# A nanobody against a helix and strand of a zinc-finger protein

A leucine on one of the target's helices marked the middle of this site, where side chains from two nanobody loops converged on it. The target was a transcription factor zinc-finger domain-containing protein from a Planctomycetota bacterium. All structures and binding effects described here were computed, and none was measured.

Target sequence: MAKPFLIYVKQCPVCGDGLCRVRVCHDLQRGRLTGCILCDECETVWTDPTLKQKFLRGKVEGTPCCPDCGQSLWEPNSHWADIPEVCLLGWYDSVQIVRKENRDQIV

Starting nanobody: QVQLQESGGGLVQPGGSLRLSCAASGSISSIYIMGWYRQTPGNQRELVATITSNGRTYYADSLKGRFTISRENAENTVYLQMNSLKPEDTAIYYCKYLERLAPRGFTVYWGQGTQVTVSS

The two are predicted to dock like this:
Amino acid sequence: MAKPFLIYVKQCPVCGDGLCRVRVCHDLQRGRLTGCILCDECETVWTDPTLKQKFLRGKVEGTPCCPDCGQSLWEPNSHWADIPEVCLLGWYDSVQIVRKENRDQIV
Amino acid sequence: QVQLQESGGGLVQPGGSLRLSCAASGSISSIYIMGWYRQTPGNQRELVATITSNGRTYYADSLKGRFTISRENAENTVYLQMNSLKPEDTAIYYCKYLERLAPRGFTVYWGQGTQVTVSS
Repeated sequence: MAKPFLIYVKQCPVCGDGLCRVRVCHDLQRGRLTGCILCDECETVWTDPTLKQKFLRGKVEGTPCCPDCGQSLWEPNSHWADIPEVCLLGWYDSVQIVRKENRDQIV
Repeated sequence: QVQLQESGGGLVQPGGSLRLSCAASGSISSIYIMGWYRQTPGNQRELVATITSNGRTYYADSLKGRFTISRENAENTVYLQMNSLKPEDTAIYYCKYLERLAPRGFTVYWGQGTQVTVSS
């Protein structure tokens, strides 16, 4: 699915280099999707946009894991949230949304 | 479980109008979002418009003023009114339904798509 927007909470307070972005994973046990926050550089995981509830078991063998189901937070089991998903999670007012202007750069 | 029924697509001349419908049936949540995405061959689906169960709307910037999303309260049906249609609006239009199941848990359903063709 195209990602015409960059959606993030803020610059990562752990590493200072990445953005804390909304990540959606497929919870295969429950048959549903779940949301969390993932830094796109250091891969620190939080359970919500306050960035107060750090997920202490956020990595297994170097792979960031979903707080709810333990699956990898990288494709194919997950994706960066789109705007409707952020809204449904109740996090729309907690994020910055930046539109990408060039269609060829939307991934 | 939710099922989506789309209708209203078809062939129309440039400058014309179409109204798409998407009816959601089954176990409908009190907290949901419905909306429309579109897809052209060789490209990924792009967001067109969404509306929440409490009436908040969002539109892709390129479509402002031409398309209107609305909701029928009693029937869990959303409509996309498309005016001033251009050839670049030609695409398969997909209805999407998202519902919240838990504080961070949700489910997504997609319709099968309806073709909109804008051609002279």

With each chain numbered sequentially, not by an antibody scheme, that leucine was the target's Leu88. The nanobody's Ile33, Leu98, Arg100 and Phe106 all touched it, while its Arg104 and Phe106 made backbone hydrogen bonds to a target strand at Gly35 and Leu33. Each round introduced substitutions into the best nanobody so far, called the reference, and was compared with it.

## The helix face and the surrounding loops

Round 1 tried I33F+T107D, which was predicted to impair binding severely. Ile33 in CDR1 had rested on the target's Pro84, Cys87 and Leu88, whereas Thr107 in CDR3 had only grazed the target's Arg32. No reliable pose emerged for the variant. A rigid ring may have crowded the helix, but the new aspartate could also have been responsible.

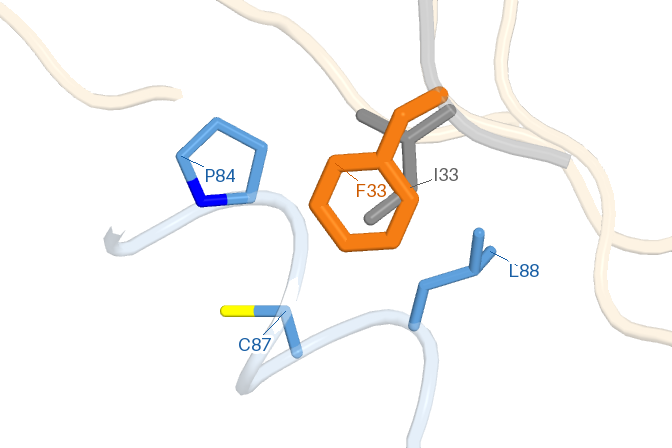
I33F is shown beside target Pro84, Cys87 and Leu88, with the old side chain gray, the new one orange and target residues blue. In every panel, a dashed line is a polar contact in that particular model; a bond that most other predictions lack is treated as absent in the text.

Y58M+V108A came out ahead in the prediction in round 2 and became the reference. In CDR2, methionine kept the contact that tyrosine had made with the target's Ile83, while alanine in CDR3 gave up most of valine's contact with the target's Leu33. Framework Glu46 gained packing on target Ala2, but the nanobody's Lys96 lost its salt bridge to Asp82, and its Leu98 slipped off Glu85 and Leu88. These contacts did not readily explain the gain, and neither substitution was tested alone.

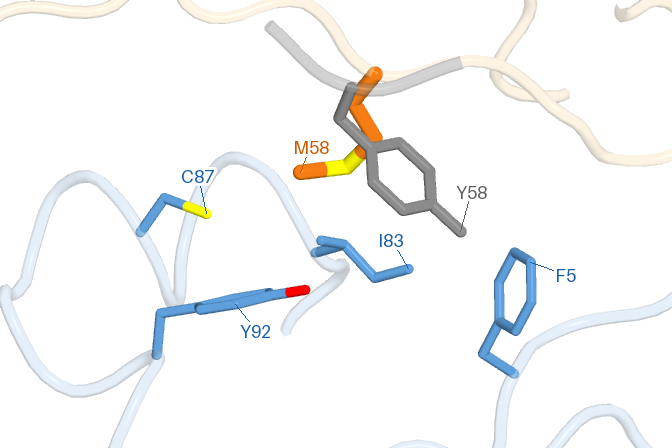
Y58M is shown with target Phe5, Ile83, Cys87 and Tyr92.

With R100I+F106E in round 3, the modelled interface deteriorated sharply. Phe106 had nestled among the target's Val24, Leu33, Glu85, Leu88 and Leu89. In the variant's altered pose, glutamate touched only the target's Arg32, and Ile100 retained little of arginine's packing on Leu88. A carboxylate would be costly to bury in that largely nonpolar pocket, which was a plausible cause, though Ile100 may have contributed.

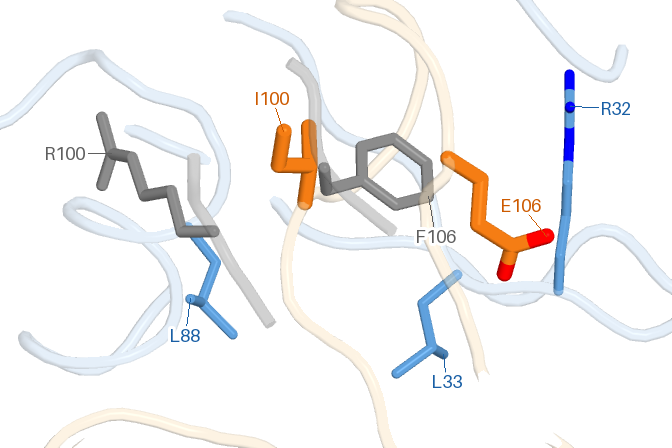
F106E and R100I are shown with target Arg32, Leu33 and Leu88, the old binder laid onto the new pose.

Round 4 introduced I31T and left predicted affinity essentially unchanged, so the reference stayed. Ile31 in CDR1 had only brushed the target's Leu88, and the smaller, more polar threonine made no persistent contact. There was apparently little to lose at this edge.

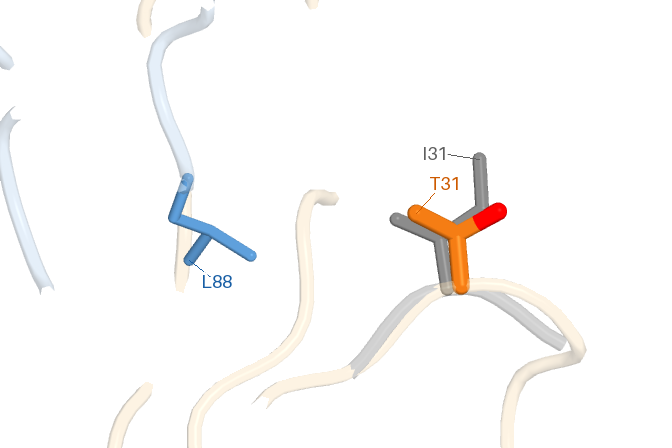
I31T is shown beside target Leu88.

## CDR3 and its neighbours between strand and helix

L98R+R104Q, in round 5, fell far behind in the prediction and yielded no dependable pose. The nanobody's Leu98 had packed on target Pro84. Its Arg104 had hydrogen-bonded to the backbone of Gly35 and Thr47, packed on those residues and Trp91, and formed a salt bridge with Asp68. The pair put a charge at a nonpolar contact and removed another from a salt bridge, and the two effects could not be separated.

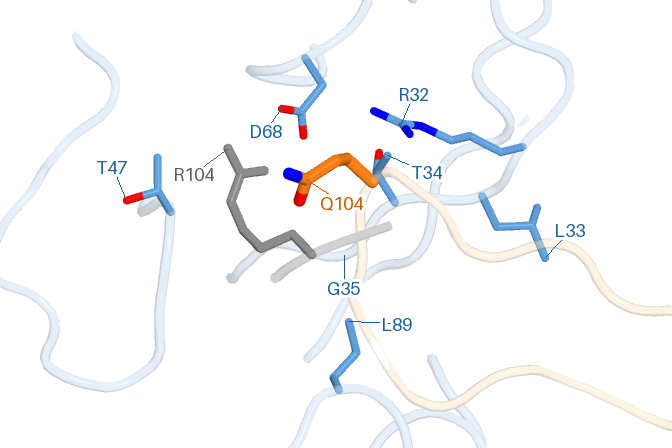
R104Q is shown near target Gly35, Thr47 and Asp68, the variant laid onto the earlier design's pose.

The modelled interface improved with G105T in round 6, and this variant became the reference. Glycine had barely reached the target's Leu33 and Thr34, whereas threonine packed on Thr34. The nanobody's Arg104 lost one hydrogen bond to the Gly35 backbone but kept the main-chain pairing. Besides adding contact, a beta-branched residue may have steadied this stretch of CDR3 in an extended shape, since glycine allows much more backbone freedom.

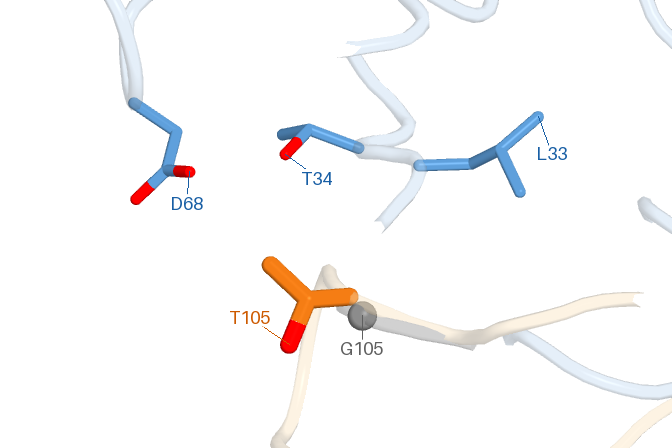
G105T is shown with target Leu33, Thr34 and Asp68.

In round 7, L98Y was inferior by the score and was dropped. Leucine had packed only on the target's Pro84; tyrosine also reached Glu85 and Leu88 and hydrogen-bonded to Asp82, while the nanobody's Thr105 gained contact with target Arg32. The added contacts therefore did not account for the result. Fitting a rigid ring or desolvating its hydroxyl may have cost more than they returned.

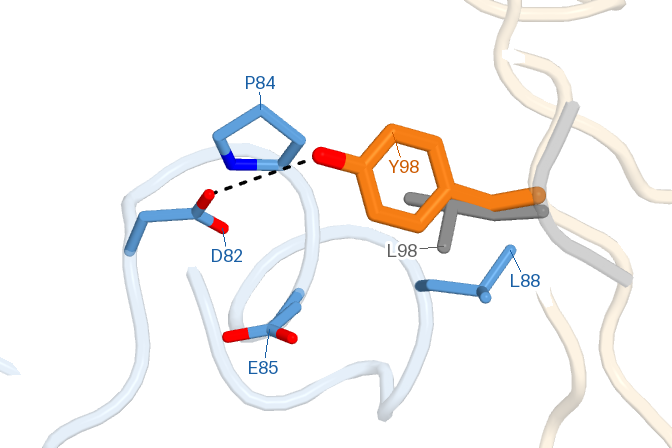
L98Y is shown with target Asp82, Pro84, Glu85 and Leu88.

R56L made no appreciable difference to predicted binding in round 8 and was not kept. Arg56 in CDR2 had just skimmed the target's Tyr92, and leucine found no lasting partner. Neither the charge nor the reach of arginine seemed to matter much here.

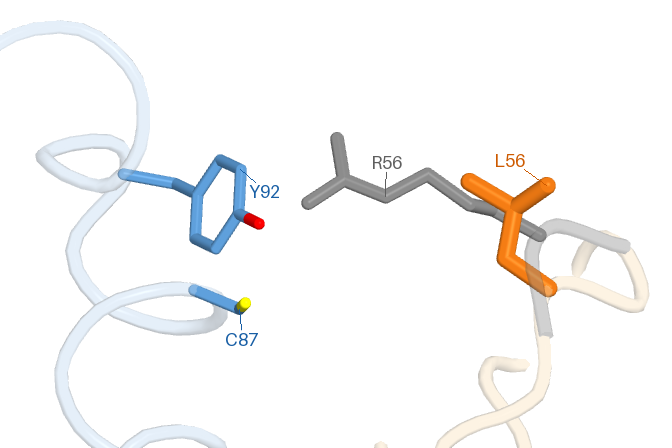
R56L is shown with target Cys87 and Tyr92.

Predicted affinity was lower for T105N+F106Y in round 9. Asparagine replaced threonine's packing on the target's Thr34 with hydrogen bonds to Thr34 and Asp68. Tyrosine kept all of phenylalanine's pocket contacts and added a hydrogen bond to Glu85, and the nanobody's Leu98 regained target Leu88. The contacts alone did not explain the decline. Polar groups must shed water to form such bonds, and that cost, or the loss of threonine's branching, may have outweighed them.

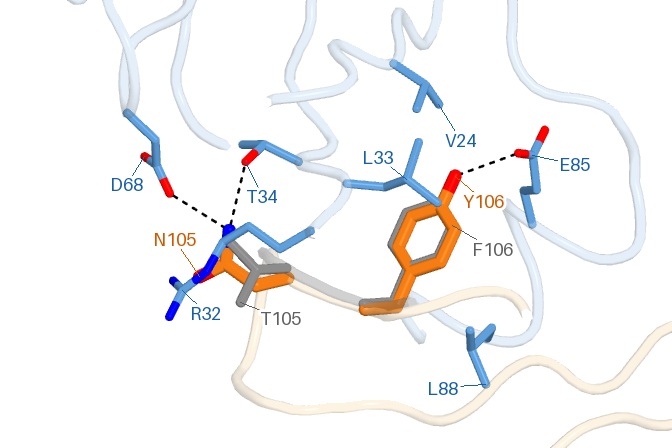
F106Y and T105N are shown with nearby target residues, including Leu33, Thr34, Asp68 and Glu85.

Round 10 combined R104S+F106R, and predicted affinity was far lower, with no convincing pose. In the reference, Arg104 had paired with the target's Gly35 backbone and packed on Thr47, while Phe106 had filled the pocket. Serine removed most of one side chain, and arginine brought a charged group to the other's nonpolar surroundings. This round alone could not apportion the loss.

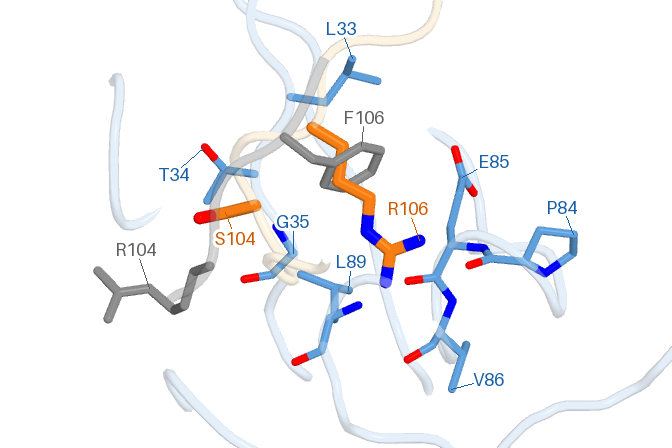
F106R and R104S are shown near target Leu33, Gly35, Glu85 and Leu89, the variant laid onto the earlier design's pose.

## Around Pro84 and the strand edge at Gly35

T50F+L98M was predicted to improve binding in round 11 and took over as the reference. Both original side chains had packed only on the target's Pro84. Phe50 in CDR2 now also covered Ile83 and Cys87, and Met98 extended to Glu85 and Leu88. Elsewhere, the nanobody's Met58 reached Tyr92, and its Arg104 recovered the hydrogen bond to Gly35 and took over packing on Thr34 from Thr105. Broader nonpolar coverage of the helix was a likely explanation. Methionine touched the same three residues as tyrosine had, but with a flexible chain and no hydroxyl.

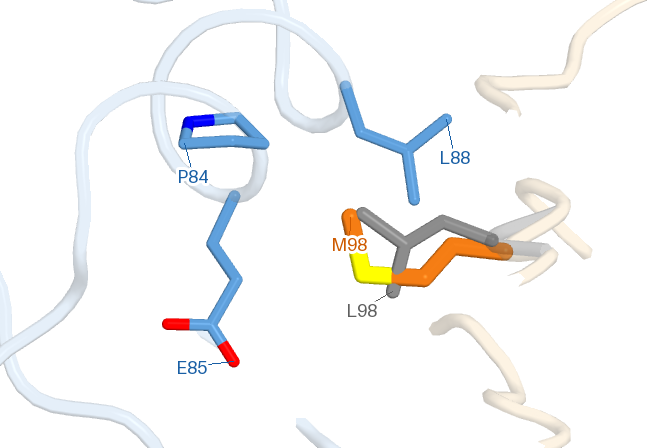
L98M is shown with target Pro84, Glu85 and Leu88.

In round 12, F50T+R104Y finished about level with the reference in the prediction and was not adopted. Thr50 again touched only the target's Pro84, though the nanobody's Met58 shifted from Tyr92 onto Pro84 and Cys87, and its Lys96 formed a salt bridge with Glu85. Tyr104 lost the salt bridge to Asp68 but kept the Gly35 main-chain pairing and Trp91 contact, and hydrogen-bonded to Asp48. These gains may have offset the losses, so the individual value of Phe50 remained uncertain.

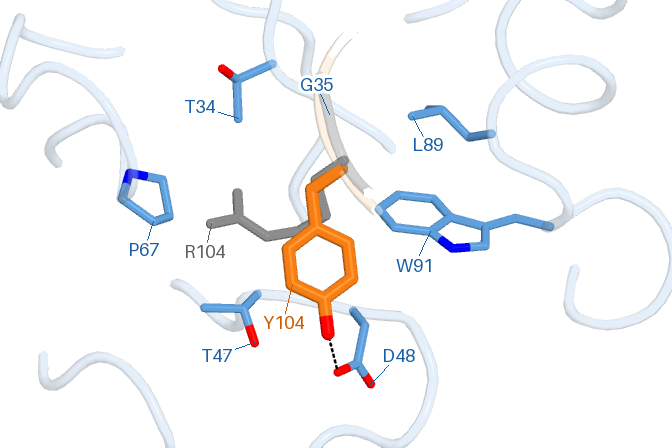
R104Y is shown with nearby target residues, including Gly35, Thr47, Asp48 and Trp91.

Predicted binding also held steady with R104S+T107W in round 13, leaving the reference in place. Of arginine's many contacts, serine kept only the main-chain bond to the target's Gly35. Tryptophan packed on target Gly31 and Arg32, where threonine had made only glancing contacts, and the nanobody's Thr105 moved from Arg32 to Thr34. The new ring may have compensated, but serine's acceptability here pointed to F106R as the likelier problem in round 10.

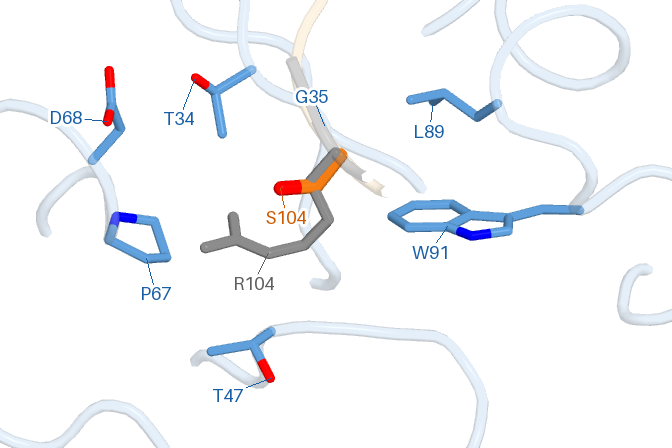
R104S is shown with nearby target residues, including Gly35, Thr47, Asp68 and Trp91.

## CDR1 and the surroundings of Leu88

Y32L, in round 14, neither improved nor impaired predicted binding noticeably, and it was set aside. Tyrosine and leucine alike made only marginal contact with the target's Leu88, suggesting that the aromatic ring contributed little.

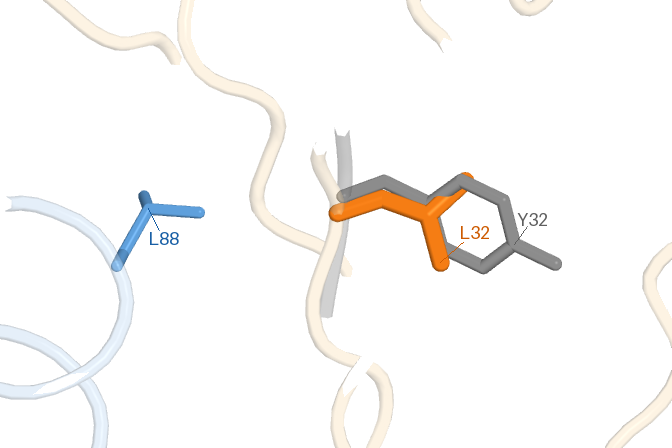
Y32L is shown beside target Leu88.

Round 15 paired I31V+Y32R, and the modelled interface was about as good as that of the reference, which was retained. Both positions merely grazed the target's Leu88 before and after. Even a charge was accommodated, probably because this rim remained open to solvent.

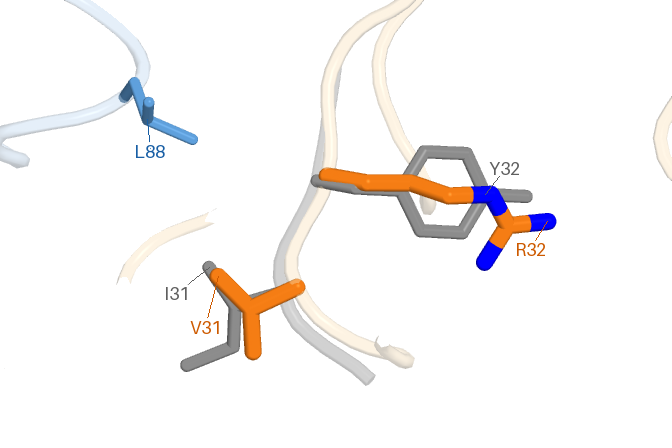
I31V and Y32R are shown beside target Leu88.

I31Q+F106G was markedly inferior by the score in round 16. Gln31 lost a faint contact with the target's Leu88. Gly106 kept the backbone bond to target Leu33 but none of the pocket packing. The nanobody's Arg100 and Arg104 each lost a hydrogen bond as well, and new contacts from Lys96 and Thr105 did not make up the deficit. Since position 31 had tolerated other substitutions, the emptied pocket was the probable cause.

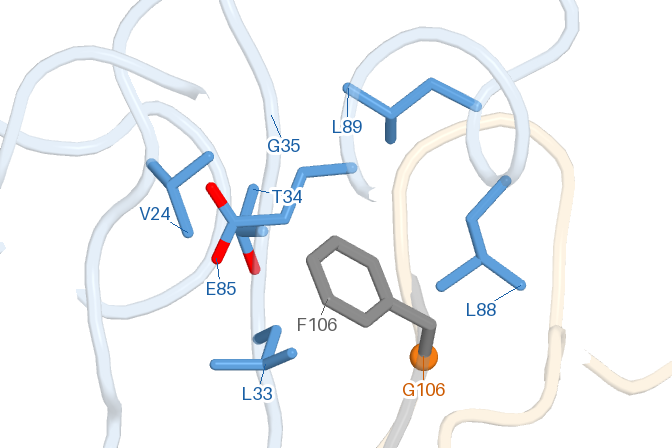
F106G is shown with nearby target residues, including Val24, Leu33, Glu85, Leu88 and Leu89.

## What the target wanted

The best design came from round 11 and carried T50F+Y58M+L98M+G105T+V108A. It came out far ahead of the starting nanobody in the prediction, with a confidently modelled interface.

Final nanobody: QVQLQESGGGLVQPGGSLRLSCAASGSISSIYIMGWYRQTPGNQRELVAFITSNGRTMYADSLKGRFTISRENAENTVYLQMNSLKPEDTAIYYCKYMERLAPRTFTAYWGQGTQVTVSS

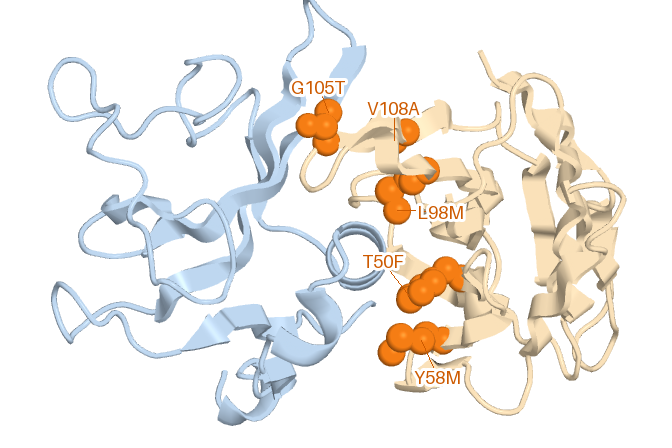
The final complex is shown with the target pale blue, the binder pale orange and side chains that differ from the start as orange spheres.

The predictions favored phenylalanine at nanobody position 106, filling the pocket between the target's strand and helix. Every variant that replaced it fell behind, although each carried a second substitution. Beside it, they favored threonine over glycine at 105 and preserved backbone pairing with the target's Leu33 and Gly35. The side chain at 104 was more negotiable, with tyrosine and serine each tolerated alongside another change.

Across the target's helix, from Ile83 to Leu88, the predictions favored nonpolar coverage from the nanobody's Ile33, Phe50, Met58 and Met98, though none was tested in isolation. Nanobody positions 31, 32 and 56 offered latitude but no gain. The choices to avoid were a charge or a cavity at 106, tyrosine at 98 and, less certainly, arginine at 98 or phenylalanine at 33. Adding hydrogen bonds to the target's acidic residues did not by itself raise predicted affinity.